# Substitutions in a minibinder against a bacterial DUF1285 domain-containing protein

The site on this bacterial DUF1285 domain-containing protein mixes aliphatic and aromatic side chains with charged loops. A binder has to cover the nonpolar surface without stranding the neighboring polar groups away from water. The structures described here are predictions, and every change in binding is a computational estimate rather than a measurement.

Target sequence: MKEIGSEIFINSQGEWLYEGNKIVHPEVLSLFKNSLTVDEKSGEFYIDYKGKRAPVKVAETPYFVRDAVAKKDPAGNLLEVILEIDDGSREILDPKSLTLDASGVLQVKVKSGKFAARCLAAAHFRIAELLDSDDEGGFFIVINQNRFNLKEKGED

Starting binder, 88 residues in three helices: SPEEEAATLRALLRLLRFLAWLLPPEEFEALRAEALANPKRYVEAQLEYEARRRAFAKLSPEEQEEVLRENAEREREEGTGRGGRRRR

Each mutant is made from, and compared with, the best design so far.

## Ala35Ser and Glu75Phe

Ala35Ser with Glu75Phe is predicted to leave binding about the same. In helix 2, serine only grazes target His25, which alanine packs against. In helix 3, phenylalanine reaches target Ala122, where glutamate has no stable partner. The pose shifts, and neither substitution is kept.

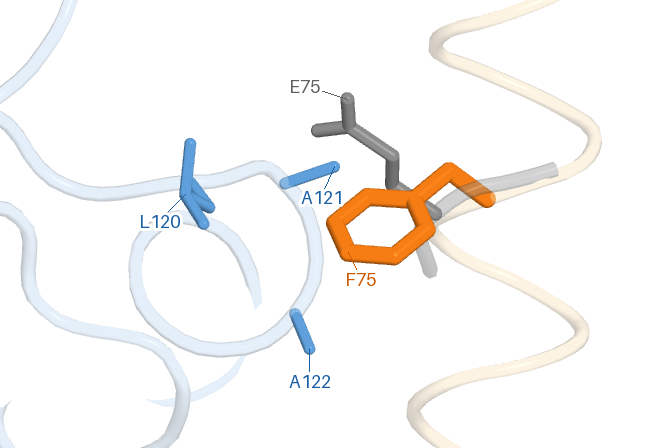
Glu75Phe near target Leu120, Ala121 and Ala122, with the old binder overlaid on the new pose, the old side chain gray, the new one orange and target residues blue. Throughout, dashed lines are the polar contacts of just the one model drawn; the text follows the consensus of the predictions, so the two can differ.

## Thr8Ala and Trp21Glu

Thr8Ala and Trp21Glu, both in helix 1, are predicted to strengthen binding. Position 8 makes no lasting contact either way. Glu21 gives up tryptophan's packing on target Lys52, keeps the backbone hydrogen bond to it and packs on target Ile4. The pose shifts, bringing binder Leu15 against target Ile23 and binder Leu22 against target Ile4. Removing the bulky ring may let the helix settle, although the substitutions are not separated. Both are carried forward.

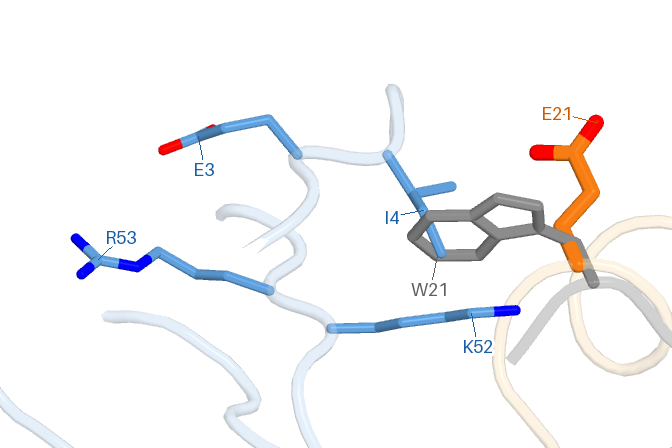
Trp21Glu beside target Ile4 and Lys52.

## Glu34Arg and Pro39His

For Glu34Arg and Pro39His in helix 2, predicted binding is essentially unchanged. Arg34 trades a hydrogen bond to target His25 for a salt bridge with target Glu27, while His39 finds no partner. The pose shifts and binder Tyr42 loses target Val24 and His25, possibly offsetting the new charge pair. The mutant is set aside.

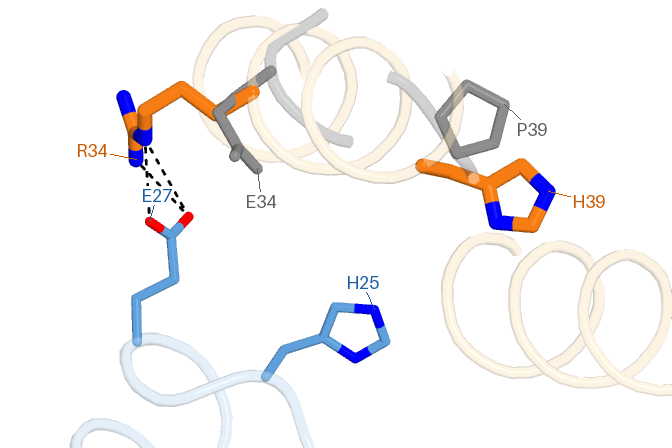
Glu34Arg and Pro39His with target His25 and Glu27.

## Arg14Gln, Glu21Arg, Tyr49Phe and Ala72Lys

The predicted effect of Arg14Gln, Glu21Arg, Tyr49Phe and Ala72Lys is negative. Gln14 loses the salt bridge to target Glu19, and Phe49 lacks the hydroxyl that bonds to target Glu15. Lys72 sits near the like charge of target Arg118, whereas alanine packs on target Phe125. Arg21 preserves the earlier contacts. Any of the polar changes could contribute, and the set is dropped.

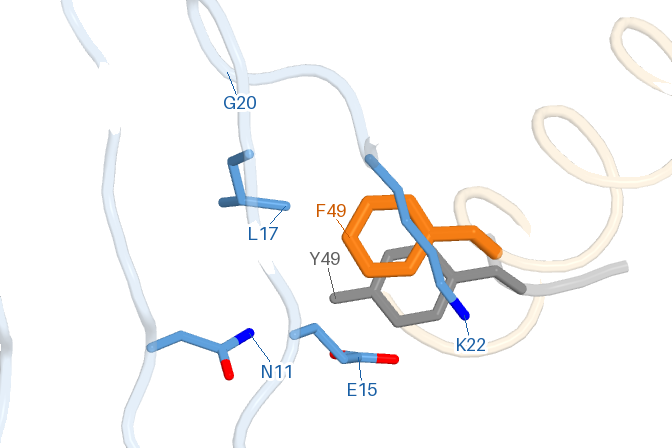
Tyr49Phe near target Glu15, Leu17 and Lys22.

## Leu9Arg and Pro39His

Pairing Leu9Arg with Pro39His is predicted to strengthen binding. Neither leucine nor arginine at 9 holds a target contact, and His39 only brushes target His25. Elsewhere, binder Leu12, Leu15 and Leu22 gain packing on target His25, Val28 and Tyr49, respectively. The benefit may be indirect, since the substituted residues' own contacts explain little. This mutant becomes the best design so far.

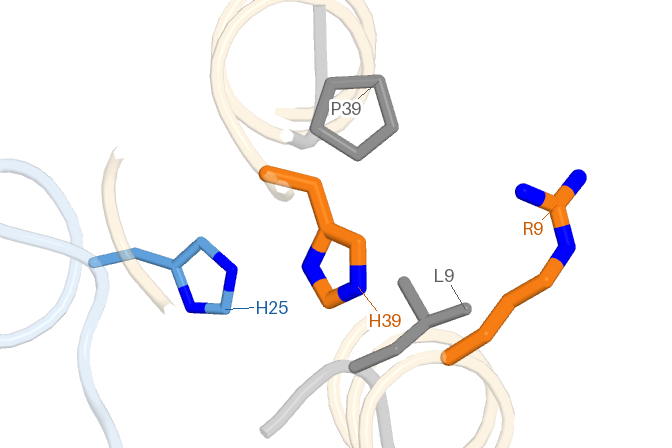
Pro39His and Leu9Arg with target His25, the old binder overlaid on the new pose.

## Glu26Asp, Glu34Arg, Gln46Asn and Glu75Gly

Together, Glu26Asp, Glu34Arg, Gln46Asn and Glu75Gly have a positive predicted effect. Asn46 retains packing on target Val24 and adds packing and a hydrogen bond with target Lys22. Arg34 removes an acid from beside target Glu27, though it scarcely touches that residue. Gly75 sacrifices a salt bridge with target Arg126 but ends the close approach to target Asp67 and Glu84. Position 26 stays out of contact. Relief of repulsion and the new hydrogen bond are plausible contributors, and all four substitutions are retained.

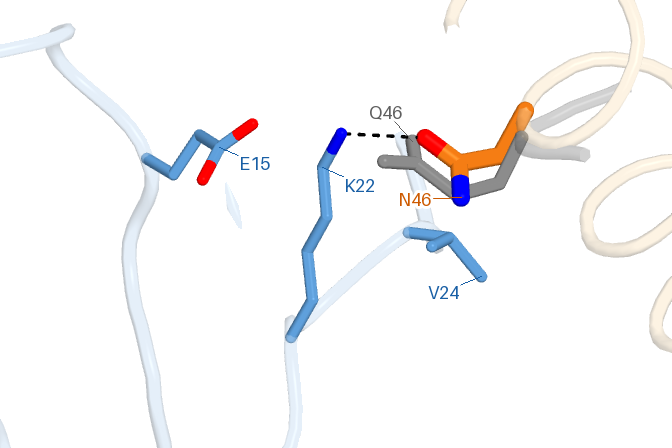
Gln46Asn with target Glu15, Lys22 and Val24.

## Leu15Phe and Glu21Asp

Leu15Phe with Glu21Asp is predicted to weaken binding sharply. Both residues keep their partners, which for Phe15 are target Tyr18, Ile23, Val28 and Phe32. Nearby packing rearranges, however: binder Leu12 loses target His25, binder Phe18 loses target Phe32, and binder Leu22 loses target Ile47. The larger ring may displace its neighbors, but the shorter acid could also matter. The pair is discarded.

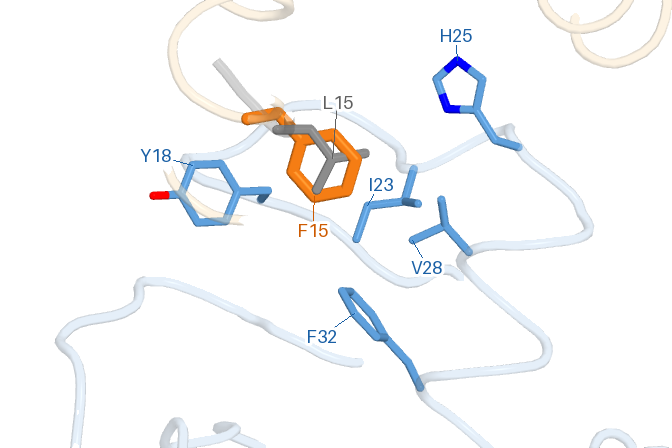
Leu15Phe among target Tyr18, Ile23, Val28 and Phe32.

## Glu27Met, Tyr42Lys, Arg53Ala and Leu68Ile

Glu27Met, Tyr42Lys, Arg53Ala and Leu68Ile have a strongly negative predicted effect. Met27 still packs on target Tyr49 but loses the hydrogen bond to it and the salt bridge to target Lys50. Lys42 barely reaches target Val24, whereas tyrosine covers the target from Val24 to Glu27. Ile68 loses target Ala122, Phe125 and Arg126, and Ala53 gives up only a glancing contact. With losses so widespread, no single cause can be assigned. None is kept.

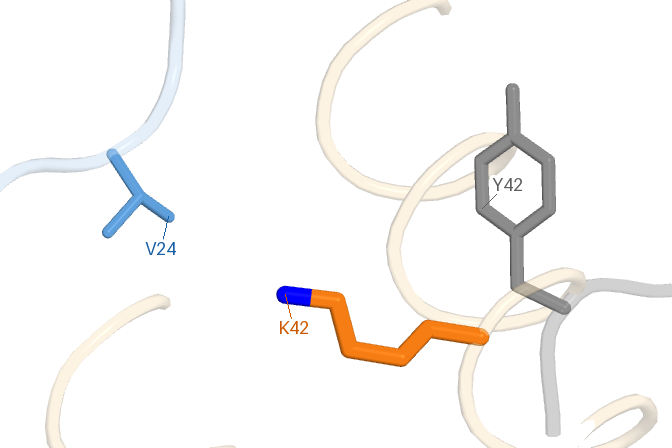
Tyr42Lys near target Val24, with the old binder overlaid on the new pose.

## Leu68Met and Ala72Phe

Little change in binding is predicted for Leu68Met and Ala72Phe in helix 3. Met68 keeps target Ala122 and Phe125 and adds Ala121, but loses the backbone hydrogen bond to target Arg126. Phe72 packs on that arginine, as alanine does. This patch appears to accept extra bulk without rewarding it, and the best design so far stands.

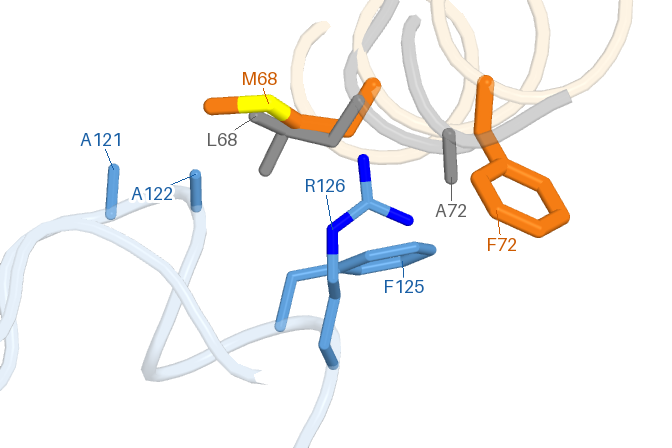
Leu68Met and Ala72Phe against target Ala121, Ala122, Phe125 and Arg126.

## Arg14Trp, Phe18Asp, Ala35Lys and Tyr42His

Arg14Trp, Phe18Asp, Ala35Lys and Tyr42His are predicted to weaken binding severely. No reliable pose emerges, so only the old contacts can be read. Binder Phe18 lies among target Ile4, Ser6, Ile8, Tyr18, Phe32 and Ala54, a largely nonpolar setting where a carboxylate would probably be costly. The mutant also replaces the salt-bridging Arg14, the broadly packed Tyr42 and the marginal Ala35. It is not carried forward.

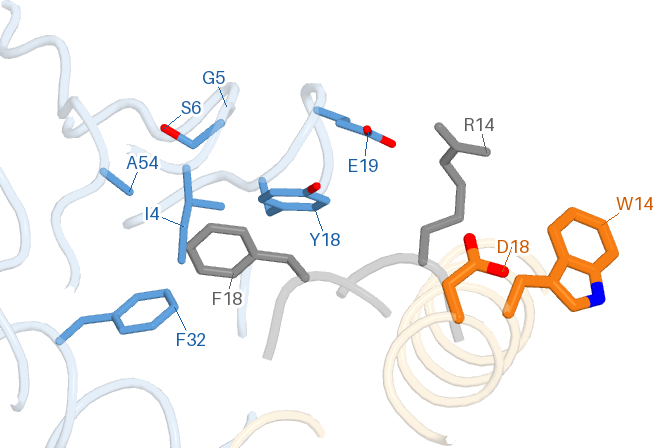
Phe18Asp and Arg14Trp overlaid on the earlier design's pose, near target Ile4, Tyr18, Glu19 and Phe32.

## Leu19Trp and Arg34Gln

With Leu19Trp and Arg34Gln, the predicted effect is negative. Trp19 keeps target Phe32 but exchanges target Val28 for Leu31 and Tyr49, while Gln34 packs on target Glu27. Binder Glu21 loses target Ile4, and binder Leu22 loses target Ile47, suggesting that the indole disturbs the seating of helix 1. Both substitutions are dropped.

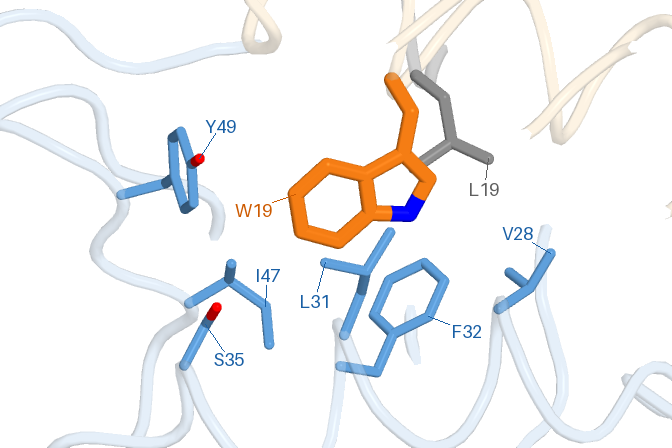
Leu19Trp among target Val28, Leu31, Phe32 and Tyr49.

## Leu12Ser and Leu15Met

Binding is predicted to weaken greatly with Leu12Ser and Leu15Met. Ser12 no longer reaches target His25, and Met15 holds target Tyr18 and Ile23 but loses Val28 and Phe32. A small polar group and an unbranched chain probably fill this surface less well than the leucines, which stay in place.

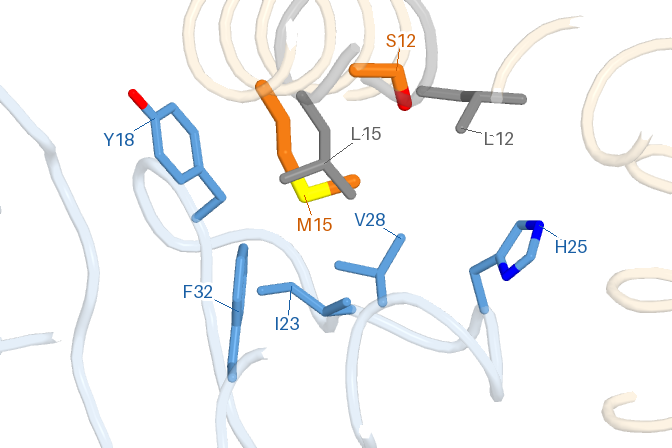
Leu15Met and Leu12Ser near target Tyr18, Ile23, His25, Val28 and Phe32.

## Leu12Ile and Glu50Ile

The mutant carrying Leu12Ile and Glu50Ile is predicted to weaken binding. Ile12 still packs on target His25. Ile50 escapes the like charge of target Glu15 but forfeits the salt bridge to target Lys22. The pose shifts, and binder Leu15 loses target Val28 and Phe32. Either the altered branching or the missing charge could be responsible, and neither substitution is adopted.

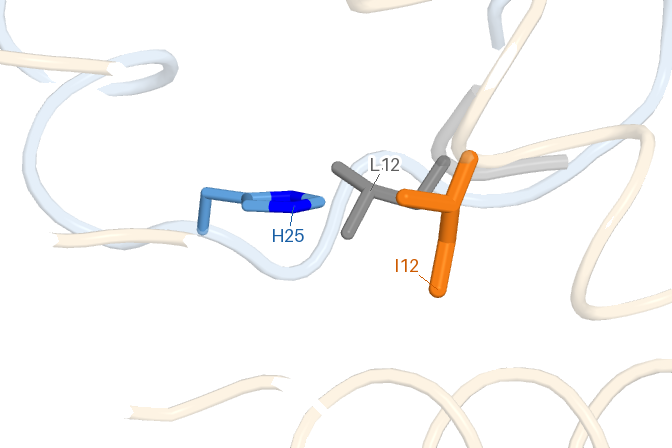
Leu12Ile beside target His25.

## Leu22Phe and Glu65Phe

Leu22Phe and Glu65Phe have a roughly neutral predicted effect. Phe22 keeps target Ile4, Ile47 and Tyr49 and extends to Leu31, Lys52 and Arg53. Phe65 packs on target Phe125, as glutamate does. Meanwhile, binder Leu68 loses target Ala122 and Arg126, which may cancel the wider coverage. The best design so far is unchanged.

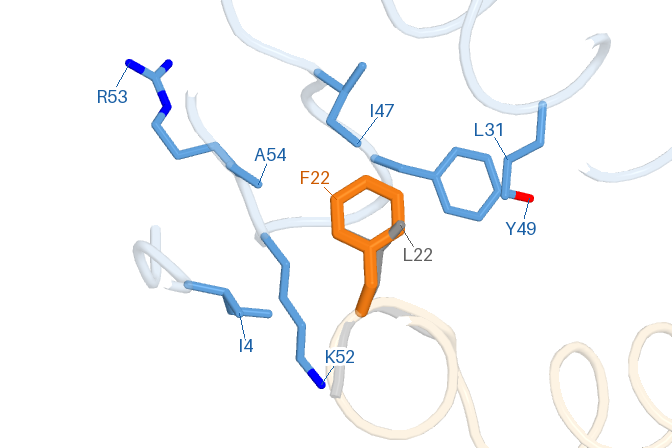
Leu22Phe among target Ile4, Leu31, Ile47, Tyr49, Lys52 and Arg53.

## His39Thr and Tyr42Trp

His39Thr with Tyr42Trp is predicted to weaken binding. Thr39 loses the hydrogen bond that histidine makes to target His25 in the best design so far. Trp42 moves toward target Asn21 and Lys22, giving up target Pro26 and the hydrogen bond to target Glu27. As the pose shifts, binder Leu12 and Leu15 lose packing, so these helix 2 residues may help position helix 1. The mutant is set aside.

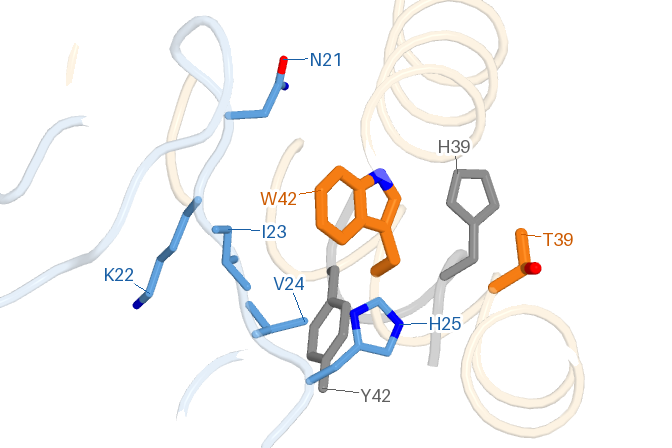
Tyr42Trp and His39Thr along target Asn21 to His25, with the old binder overlaid on the new pose.

## Phe18Trp and Leu19Lys

The predicted effect of Phe18Trp and Leu19Lys is large and negative. The complex cannot be modelled with confidence. Lysine brings a charge to a position that packs on target Val28 and Phe32, and tryptophan may be too large for the space around binder Phe18. Neither explanation is tested alone, and the pair is discarded.

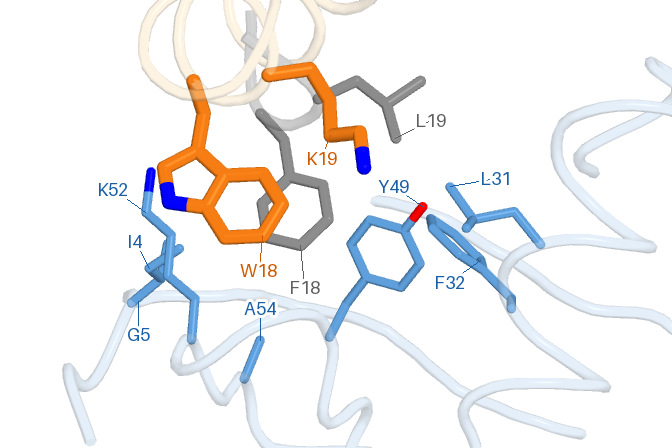
Phe18Trp and Leu19Lys overlaid on the earlier design's pose, near target Ile4, Leu31, Phe32 and Ala54.

## Glu50Asp and Asn71Asp

Glu50Asp and Asn71Asp leave predicted binding about level. Asp50 preserves both the salt bridge to target Lys22 and the proximity to target Glu15. Asp71, like asparagine, only skims target Arg126. Either acid seems to serve at position 50, and the substitutions are not kept.

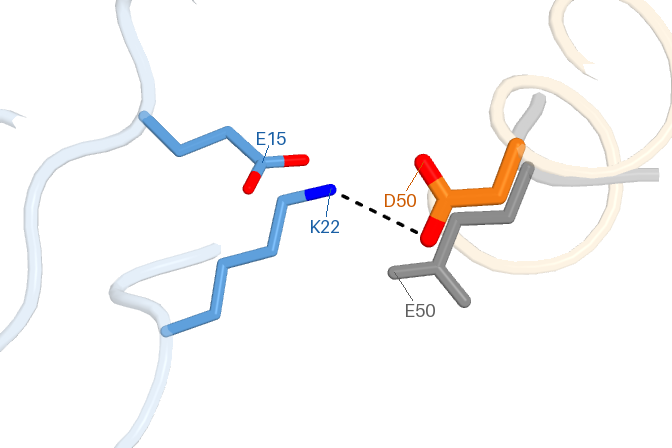
Glu50Asp with target Glu15 and Lys22.

## The resulting design

The best design overall carries Thr8Ala, Leu9Arg, Trp21Glu, Glu26Asp, Glu34Arg, Pro39His, Gln46Asn and Glu75Gly. It is predicted to bind far more strongly than the starting design, through a confidently modelled interface.

Final sequence: SPEEEAAARRALLRLLRFLAELLPPDEFEALRARALANHKRYVEANLEYEARRRAFAKLSPEEQEEVLRENAERGREEGTGRGGRRRR

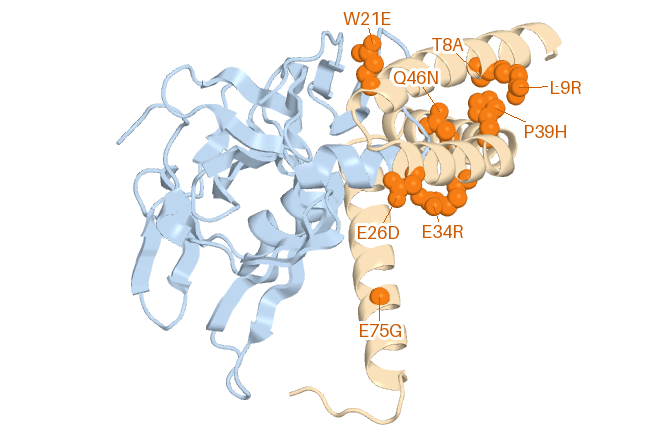
The final complex, with the target pale blue, the binder pale orange and side chains that differ from the start shown as orange spheres.

## What the target wants from a binder

The predictions favor a close-fitting nonpolar face on helix 1, with leucines at binder positions 12, 15 and 19 and phenylalanine at 18. These cover target His25 and the patch around Tyr18, Ile23, Val28 and Phe32. Binder position 22 accepts leucine or phenylalanine, and the favored design has glutamate at 21.

Around this core, the predictions favor complementary polar groups: binder Arg14 for target Glu19, binder Glu27 for target Tyr49 and Lys50, and binder Asn46 and an acid at 50 for target Lys22. Binder His39 and Tyr42 hold the target stretch from Val24 to Glu27. In helix 3, leucine or methionine at 68 covers target Ala122 and Phe125.

Because every mutant combines substitutions, the cautions are inferences. The predictions argue against charges at binder positions 18 and 19, larger rings at 15, 18, 19 and 42, and acids at 34 and 75, where they face target carboxylates. They also disfavor giving up the polar pairs around the core, or adding contacts at the expense of the packing of helix 1.